# Mutating a minibinder against a Streptomyces glyoxalase

The target is a glyoxalase from Streptomyces. Its binding site spans several strands, a short helical segment and the neighbouring loops.

Target sequence: MNITHAQFVTLPVADQDRAKTFYTDALGFDVVADRQMGPVRWLAVAPEGAQTHFVLAAAEQGFTPGSVHGTALVSADLDGDCAALRAAGAKVEGPDDQPWGRQATLEDPDGNRFVLSAEG

Starting sequence of the 90-residue minibinder: GYHYEVEGPDNPEVRKFLKEAKKVRKPLFIKFMGLMAKYETAEEKGDEEKAKKVMKKLEKQAEKYEKFEKKAEKVMKKIAKKHGLKLKVN

Modelled complex:
């Protein structure tokens, strides 16, 4: 096998502008691409320095908004990030201590769900 | 991109059409995603000639997708008119 990396992962959303605002302003992700090609708006976001980016794909492309559950993100300051996300109006639960480490859950405006894991 | 919504009570014919259109849209977008991965790989390697060739294929795929969406919009307008529903197109 000669697979080298994941190029991108799709996050289905109902409203690409609303999603862009959430991922950039609330999560602090960079815009990797935002380009209109016919009926497709190629909108991609990622944490700074990430090798893999998230494509925020419109429901019209045949995906169900909010259907991705279980993407894990790592935070260098989980308590701080959770507080900031709550202040921004995001749906956050935790953080809580688990046998495997401290973690929280985050839901984007469309219902896509993330585990936020503490670094360390 | 083309983005439309039907306003009003849930309608079985609208629901059926959206479900069938979704089946056509998904393969069109999957090919688009594959071409985007090839384009991004060519850009990362600095292969401008390949990036240009893939971009032409992306444009052709976008045209194919747009033709489908125009046909789908016409069908949805007829369904909405038949049932007295509002159709928003962005």
């Amino acid at each position: 096998m000669n697979i080298t990396h994941a190029q991108f992962v799709t996050l289905p959303v109902a409203d690409q502008d609303r999603a862009k605002t959430f991922y950039t302003d609330a999560l602090g992700f960079d815009v990797v691409a935002d380009r209109q090609m016919g009926p497709v708006r190629w909108l991609a976001v990622a944490p700074e320095g990430a090798q893999t980016h998230f494509v925020l794909a419109a429901a019209e492309q045949g995906f169900t908004p909010g259907s991705v559950h279980g993407t894990a993100l790592v935070s260098a300051d989980l308590d701080g990030d959770c507080a900031a996300l709550r202040a921004a109006g995001a749906k956050v639960e935790g953080p809580d201590d688990q046998p495997w480490g401290r973690q929280a859950t985050l839901e984007d405006p469309d219902g896509n769900r993330f585990v936020l894991s503490a670094e360390g | 991109g083309y983005h439309y919504e039907v306003e009003g009570p849930d309608n079985p014919e609208v629901r059926k059409f959206l479900k069938e259109a979704k089946k056509v849209r998904k393969p069109l977008f999957i090919k688009f995603m594959g071409l985007m991965a090839k384009y991004e790989t060519a850009e990362e390697k600095g292969d401008e000639e390949k990036a240009k060739k893939v971009m032409k294929k992306l444009e052709k795929q976008a045209e194919k997708y747009e033709k489908f969406e125009k046909k789908a919009e016409k069908v949805m307008k007829k369904i909405a008119k038949k049932h007295g529903l509002k159709l928003k197109v962005n």

The target offers a hydrophobic patch made of Phe8, Met37, Val40, Trp42 and Phe63, along with polar residues including Gln7, His53, Glu60 and Gln61. The binder's first helix covers the patch with Phe29, Phe32, Met33, Met36 and Ala37. Its second helix lies along target Met37 and Pro39, and its N-terminal loop reaches target Pro39 and Glu60.

All structures and binding effects here are predictions, not measurements, and may be mistaken. Each mutant is compared with the parent sequence, meaning the best design up to that point.

## Lys22 to Tyr

Is mutating binder Lys22 to Tyr likely to be harmful to binding?

Result: Yes, it is predicted to be harmful. Lys22, in the first helix, rests against target Gly62, whereas the tyrosine only grazes target Gln61 and Gly62. A flexible chain may follow this stretch of backbone better than a rigid ring. Lys22 stays.

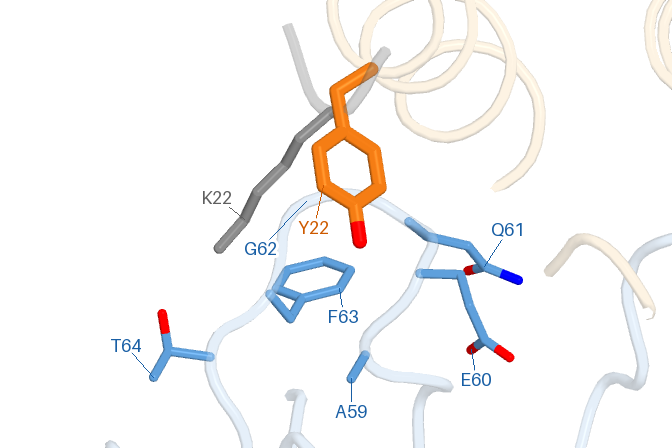
Lys22 to Tyr near target Glu60, Gln61 and Gly62, with the old side chain in gray, the new one in orange and target residues in blue. Each close-up shows one of several predicted models, with close polar atoms joined by dashes; only those that persist from model to model count as bonds in the text.

## Gly1 to Glu, Lys22 to Val and Phe29 to Asp

If I mutate Gly1 to Glu, Lys22 to Val and Phe29 to Asp, does binding go down?

Result: Yes, predicted binding drops sharply. Phe29 sits against target Val40, Gln61 and Phe63, but neither Asp29 nor Val22 keeps a lasting contact, and Glu1 only brushes the target. Hydrogen bonds from binder Glu40 and Glu44 to target Gln7 also disappear. Replacing a ring with a charge at the hydrophobic patch is a plausible cause, although this mutant cannot separate the three mutations. None is kept.

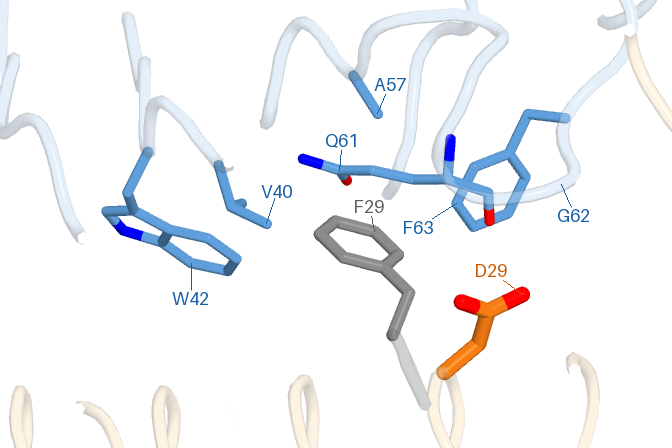
Phe29 to Asp, with target Val40, Trp42, Gln61 and Phe63.

## Glu7 to Asp

Is Glu7 to Asp expected to increase the affinity of the binder for the target?

Result: No; little change is expected. This position lies on a binder strand, and neither acid engages the target, which probably explains why its length matters so little. The parent sequence is unchanged.

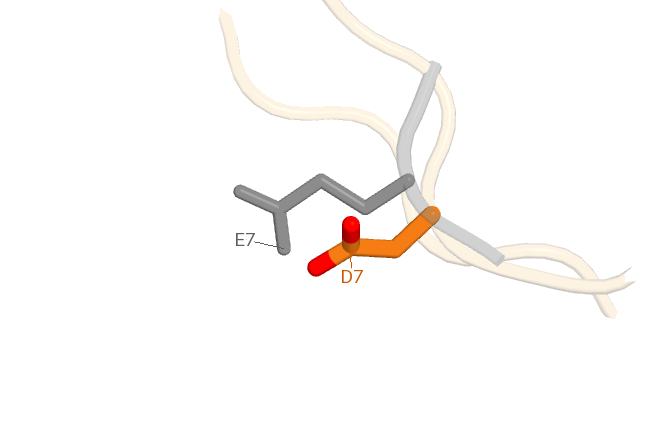
Glu7 to Asp, with the old binder laid onto the new pose and no target residue close enough to draw.

## Glu44 to Asp

Does the Glu44 to Asp mutant hold on to the target more tightly?

Result: Seemingly not; its modelled grip stays similar. Glu44, in the first helix, hydrogen-bonds to target Gln7, which the shorter aspartate hardly reaches. That bond appears dispensable, perhaps because binder Glu40 bonds to the same glutamine. Glu44 stays.

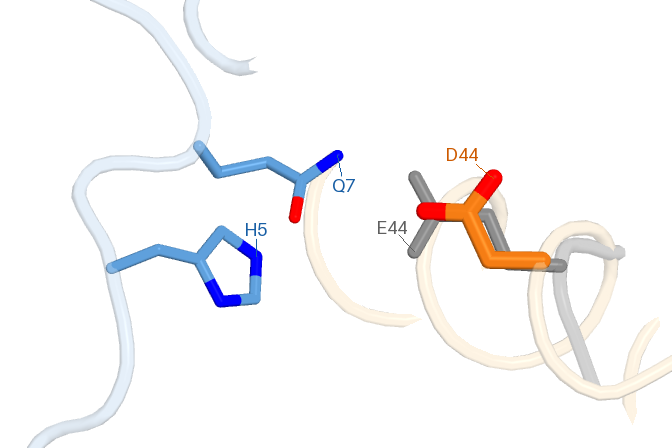
Glu44 to Asp beside target His5 and Gln7.

## Met33 to Ala

Is Met33 to Ala expected to be affinity-enhancing or affinity-reducing?

Result: It is expected to be neither. Alanine still meets target Phe8 and Trp42, as methionine does. Meanwhile binder Lys26, Phe29 and Leu58 gain contacts with target Gly62, Trp42 and Met37, respectively, which may make up for the lost bulk. The parent sequence keeps Met33.

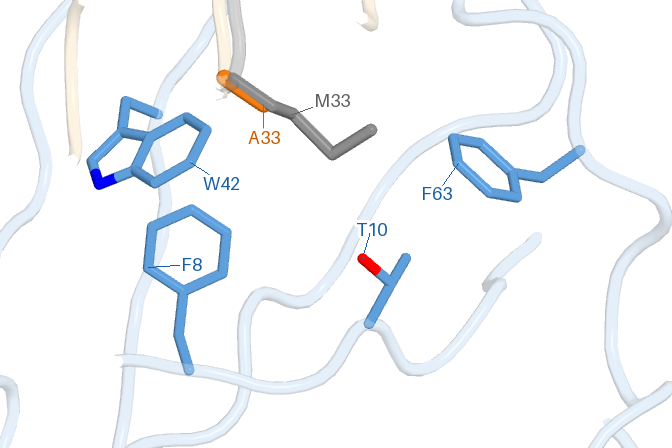
Met33 to Ala, with target Phe8, Thr10, Trp42 and Phe63.

## His3 to Thr, Lys26 to Gln and Met33 to Trp

Is binding preserved in the mutant combining His3 to Thr, Lys26 to Gln and Met33 to Trp?

Result: No, it is predicted to be reduced. Thr3 loses the histidine's hydrogen bond to target Glu60, while Gln26 makes a backbone hydrogen bond with target Gln61. Trp33 extends to target Val55 and Ala57 and bonds to target Thr10. However, binder Phe32 parts from target Trp42, Met36 from target Met37, and Glu40 loses its bond to target Gln7. These losses may outweigh the gains, and the set is dropped.

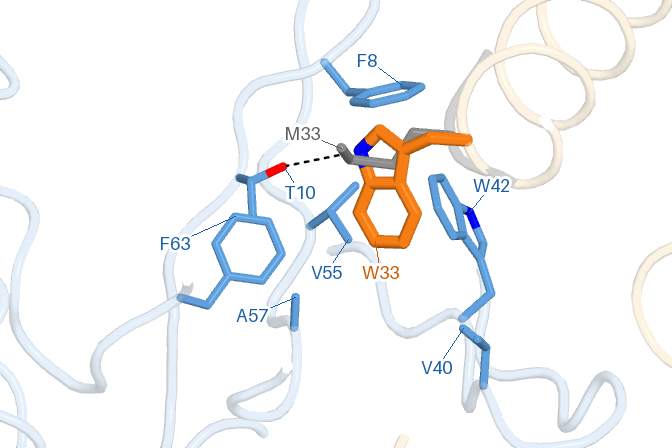
Met33 to Trp in the triple mutant, with target Phe8, Thr10, Trp42, Val55 and Ala57.

## Met33 to Trp

Is Met33 to Trp on its own likely to harm binding?

Result: Yes, the prediction is that it does. Tryptophan keeps the methionine's partners and adds target Val55, Ala57 and Phe63. Yet binder Phe32 again leaves target Trp42, and Glu40 again loses its bond to target Gln7. The large ring seems to disturb its neighbours on the helix, which could also account for the previous result. Met33 stays.

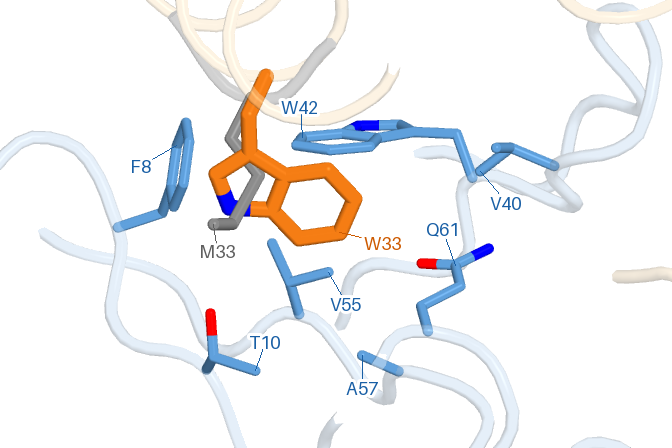
Met33 to Trp alone, with target Phe8, Trp42, Val55 and Ala57.

## His3 to Arg

So if I mutate His3 to Arg, does binding go down?

Result: No, computed binding holds steady. His3, in the N-terminal loop, leans on target Glu60 and hydrogen-bonds to it. Arginine only skims that glutamate despite its opposite charge, and binder Tyr2 moves from target Pro39 to Ala59. The histidine's bond does not look essential, but the mutation is not adopted.

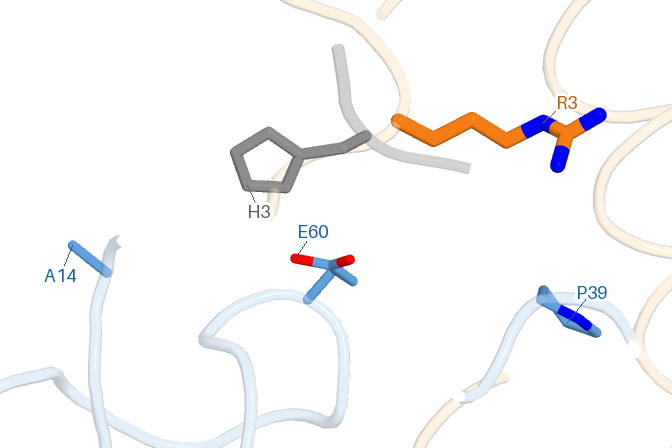
His3 to Arg near target Ala14, Pro39 and Glu60.

## His3 to Phe

Is His3 to Phe expected to increase affinity for the target?

Result: Yes, an increase is expected. Phenylalanine gives up the hydrogen bond but still lies against target Glu60, and binder Tyr2 gains contact with target Gly38. The nonpolar ring may help seat the loop. Phe3 enters the parent sequence.

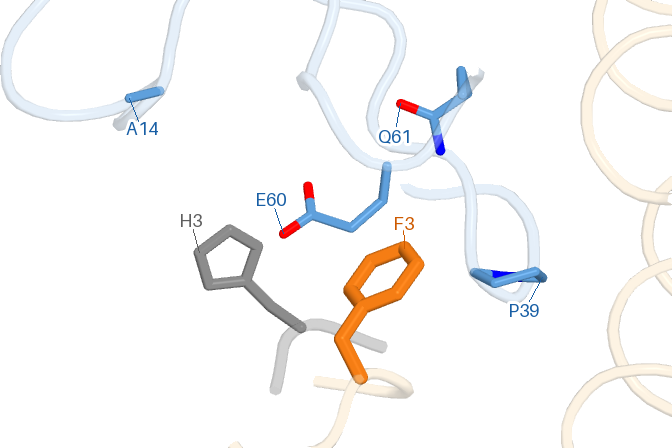
His3 to Phe near target Pro39, Glu60 and Gln61.

## Glu66 to Tyr

Does the Glu66 to Tyr mutant hold the target more tightly?

Result: Seemingly not; its predicted grip loosens. Glu66, in the second helix, only brushes target Gly38 and Pro39. Tyrosine settles onto that proline, but binder Tyr2 loses both residues, suggesting that the two rings compete for one target loop. Glu66 stays.

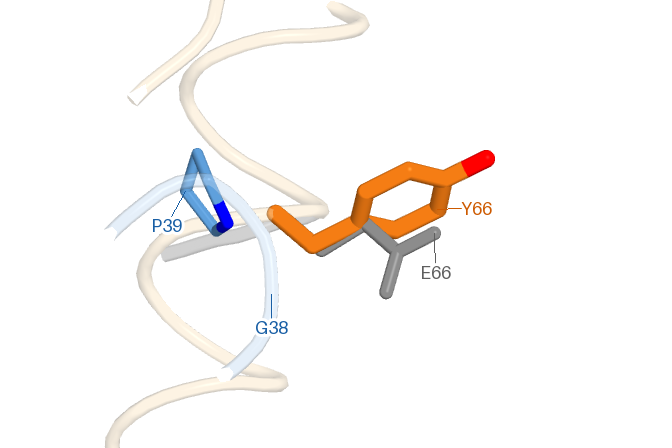
Glu66 to Tyr beside target Gly38 and Pro39.

## Pro12 to Lys, Phe32 to Met and Tyr65 to Ala

Are Pro12 to Lys, Phe32 to Met and Tyr65 to Ala together expected to enhance or reduce affinity?

Result: They are expected to do neither. Binder position 12 stays out of the interface. Met32 keeps target Met37 and Val40 but misses Trp42, while Ala65 keeps target Pro39 but loses Val40 and a hydrogen bond to Gln61. Binder Lys22, Arg25 and Lys26 gain contacts around target Gln61 and Gly62, so opposing effects may cancel. The parent sequence is unchanged.

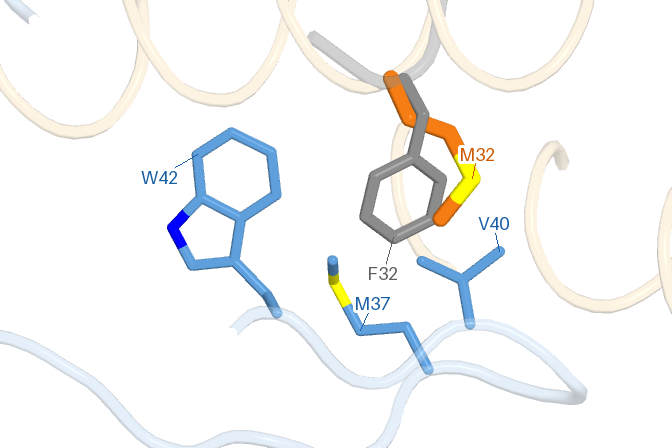
Phe32 to Met in the triple mutant, with target Met37, Val40 and Trp42.

## Phe32 to Met

Is binding preserved with Phe32 to Met alone?

Result: No, modelled binding is reduced. Methionine again reaches target Met37 and Val40 but not Trp42, and binder Met33 loses target Phe63. The aromatic contact with the tryptophan probably matters, which implies that another mutation compensates in the preceding mutant. Phe32 stays.

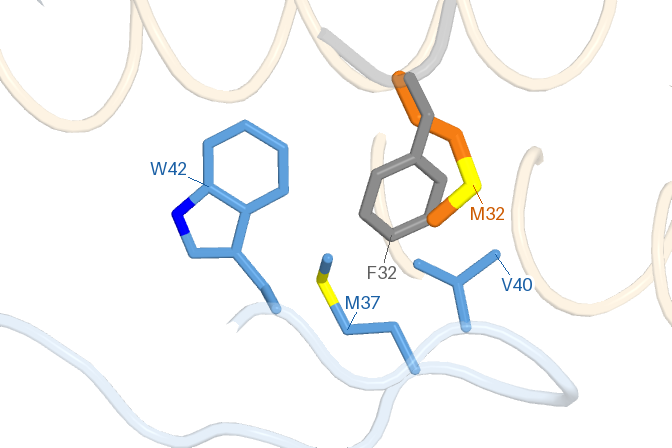
Phe32 to Met alone, with target Met37, Val40 and Trp42.

## Phe32 to Lys, Glu40 to His and Leu58 to Phe

Is combining Phe32 to Lys, Glu40 to His and Leu58 to Phe likely to be harmful to binding?

Result: Yes, harm is predicted. The binder shifts on the target, and Lys32 abandons the hydrophobic patch for a salt bridge with target Glu60. Glu40 hydrogen-bonds to target Gln7, Trp42 and His53; histidine touches these and Phe8 but bonds only to His53. Phe58 gains target Met37 and Val40, while binder Phe29 loses that valine. No mutation can be blamed individually, and none is kept.

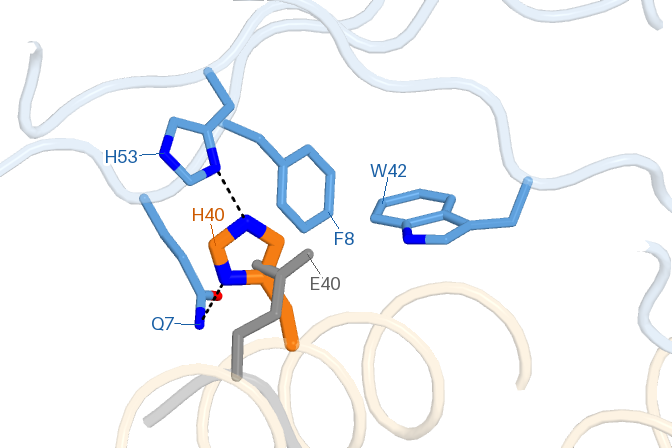
Glu40 to His among target Gln7, Phe8, Trp42 and His53.

## Tyr2 to Asn, Phe3 to Lys and Ala62 to Thr

If I mutate Tyr2 to Asn, Phe3 to Lys and Ala62 to Thr, does binding go down?

Result: No, it is predicted to go up. Asn2 releases target Gly38 and Pro39, and Lys3 replaces the ring's contact with target Glu60 by a backbone hydrogen bond. Thr62, like alanine, meets target Met37. Binder Lys22, Arg25 and Lys26 gain contacts with target Glu60, Gln61 and Gly62, respectively. A closer fit along this edge may explain the gain, but the credit belongs to the set. All three mutations join the parent sequence.

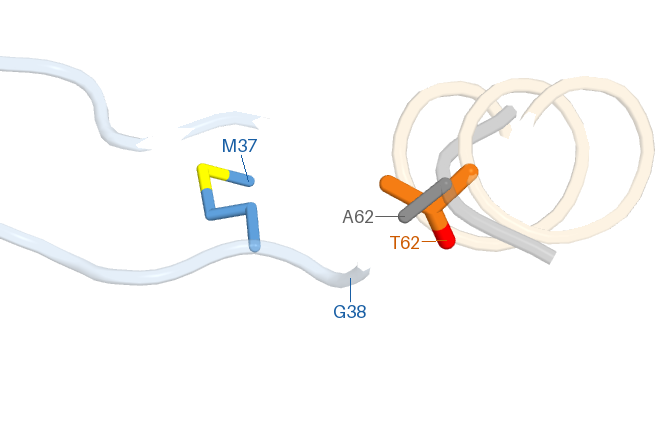
Ala62 to Thr beside target Met37 and Gly38.

## Tyr65 to Gln

Is Tyr65 to Gln expected to increase the binder's affinity?

Result: Yes, it is expected to rise. Glutamine, on the second helix, stays against target Pro39 but gives up the tyrosine's contact with target Val40 and its bond to target Gln61. Binder Glu66 also leaves target Pro39. The contacts do not explain the improvement. Gln65 is carried forward.

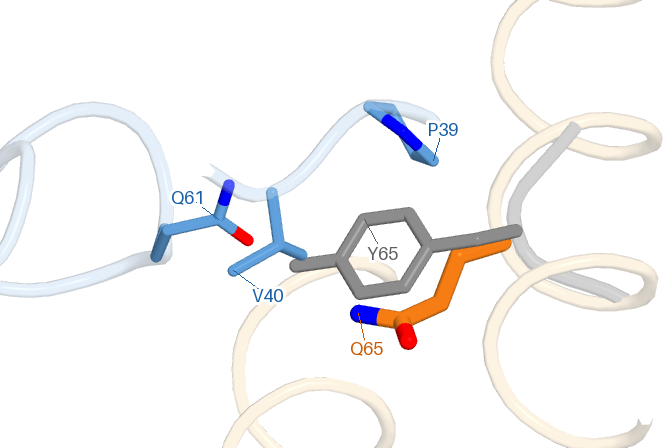
Tyr65 to Gln, with target Pro39, Val40 and Gln61.

## Gly1 to Ser

Does the Gly1 to Ser mutant hold on more tightly?

Result: Seemingly not; its computed grip is much the same. Both residues form a hydrogen bond to target Ala14 using only backbone atoms, so the small added side chain probably has little to contribute. Gly1 stays.

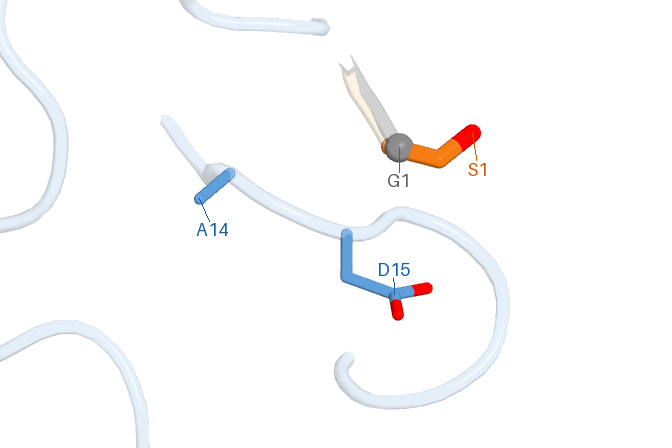
Gly1 to Ser beside target Ala14 and Asp15.

## What this target wants from a binder

The best design carries Tyr2 to Asn, His3 to Lys, Ala62 to Thr and Tyr65 to Gln. It is predicted to bind far better than the start, and its interface is modelled with confidence.

Final sequence: GNKYEVEGPDNPEVRKFLKEAKKVRKPLFIKFMGLMAKYETAEEKGDEEKAKKVMKKLEKQTEKQEKFEKKAEKVMKKIAKKHGLKLKVN

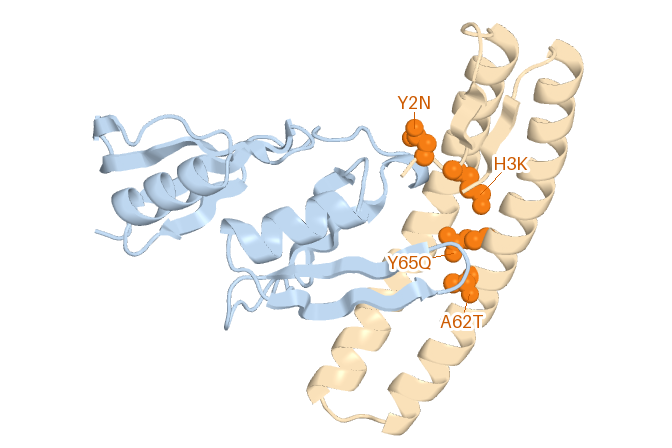
The final complex, with the target in pale blue, the binder in pale orange and side chains that differ from the start as orange spheres.

The predictions favor a hydrophobic face on the binder's first helix, with Phe29 against target Val40 and Phe63, and Phe32 and Met36 against target Met37 and Trp42. The case for an aromatic ring is direct at position 32 but rests on a combined mutant at 29. Position 33 accepts methionine or alanine. On either side of this face, the favored design keeps Lys22 against target Gly62 and Glu40 bonded to target Gln7, Trp42 and His53.

At the rim, the predictions favor polar binder residues: Asn2, Lys3 and Thr62 as a group, and glutamine over tyrosine at position 65. They argue against tryptophan at 33, methionine at 32, tyrosine at 22 or 66 and, less certainly, charges at 29 or 32. Added bulk tends not to help predicted binding when its new contacts come at the cost of existing ones.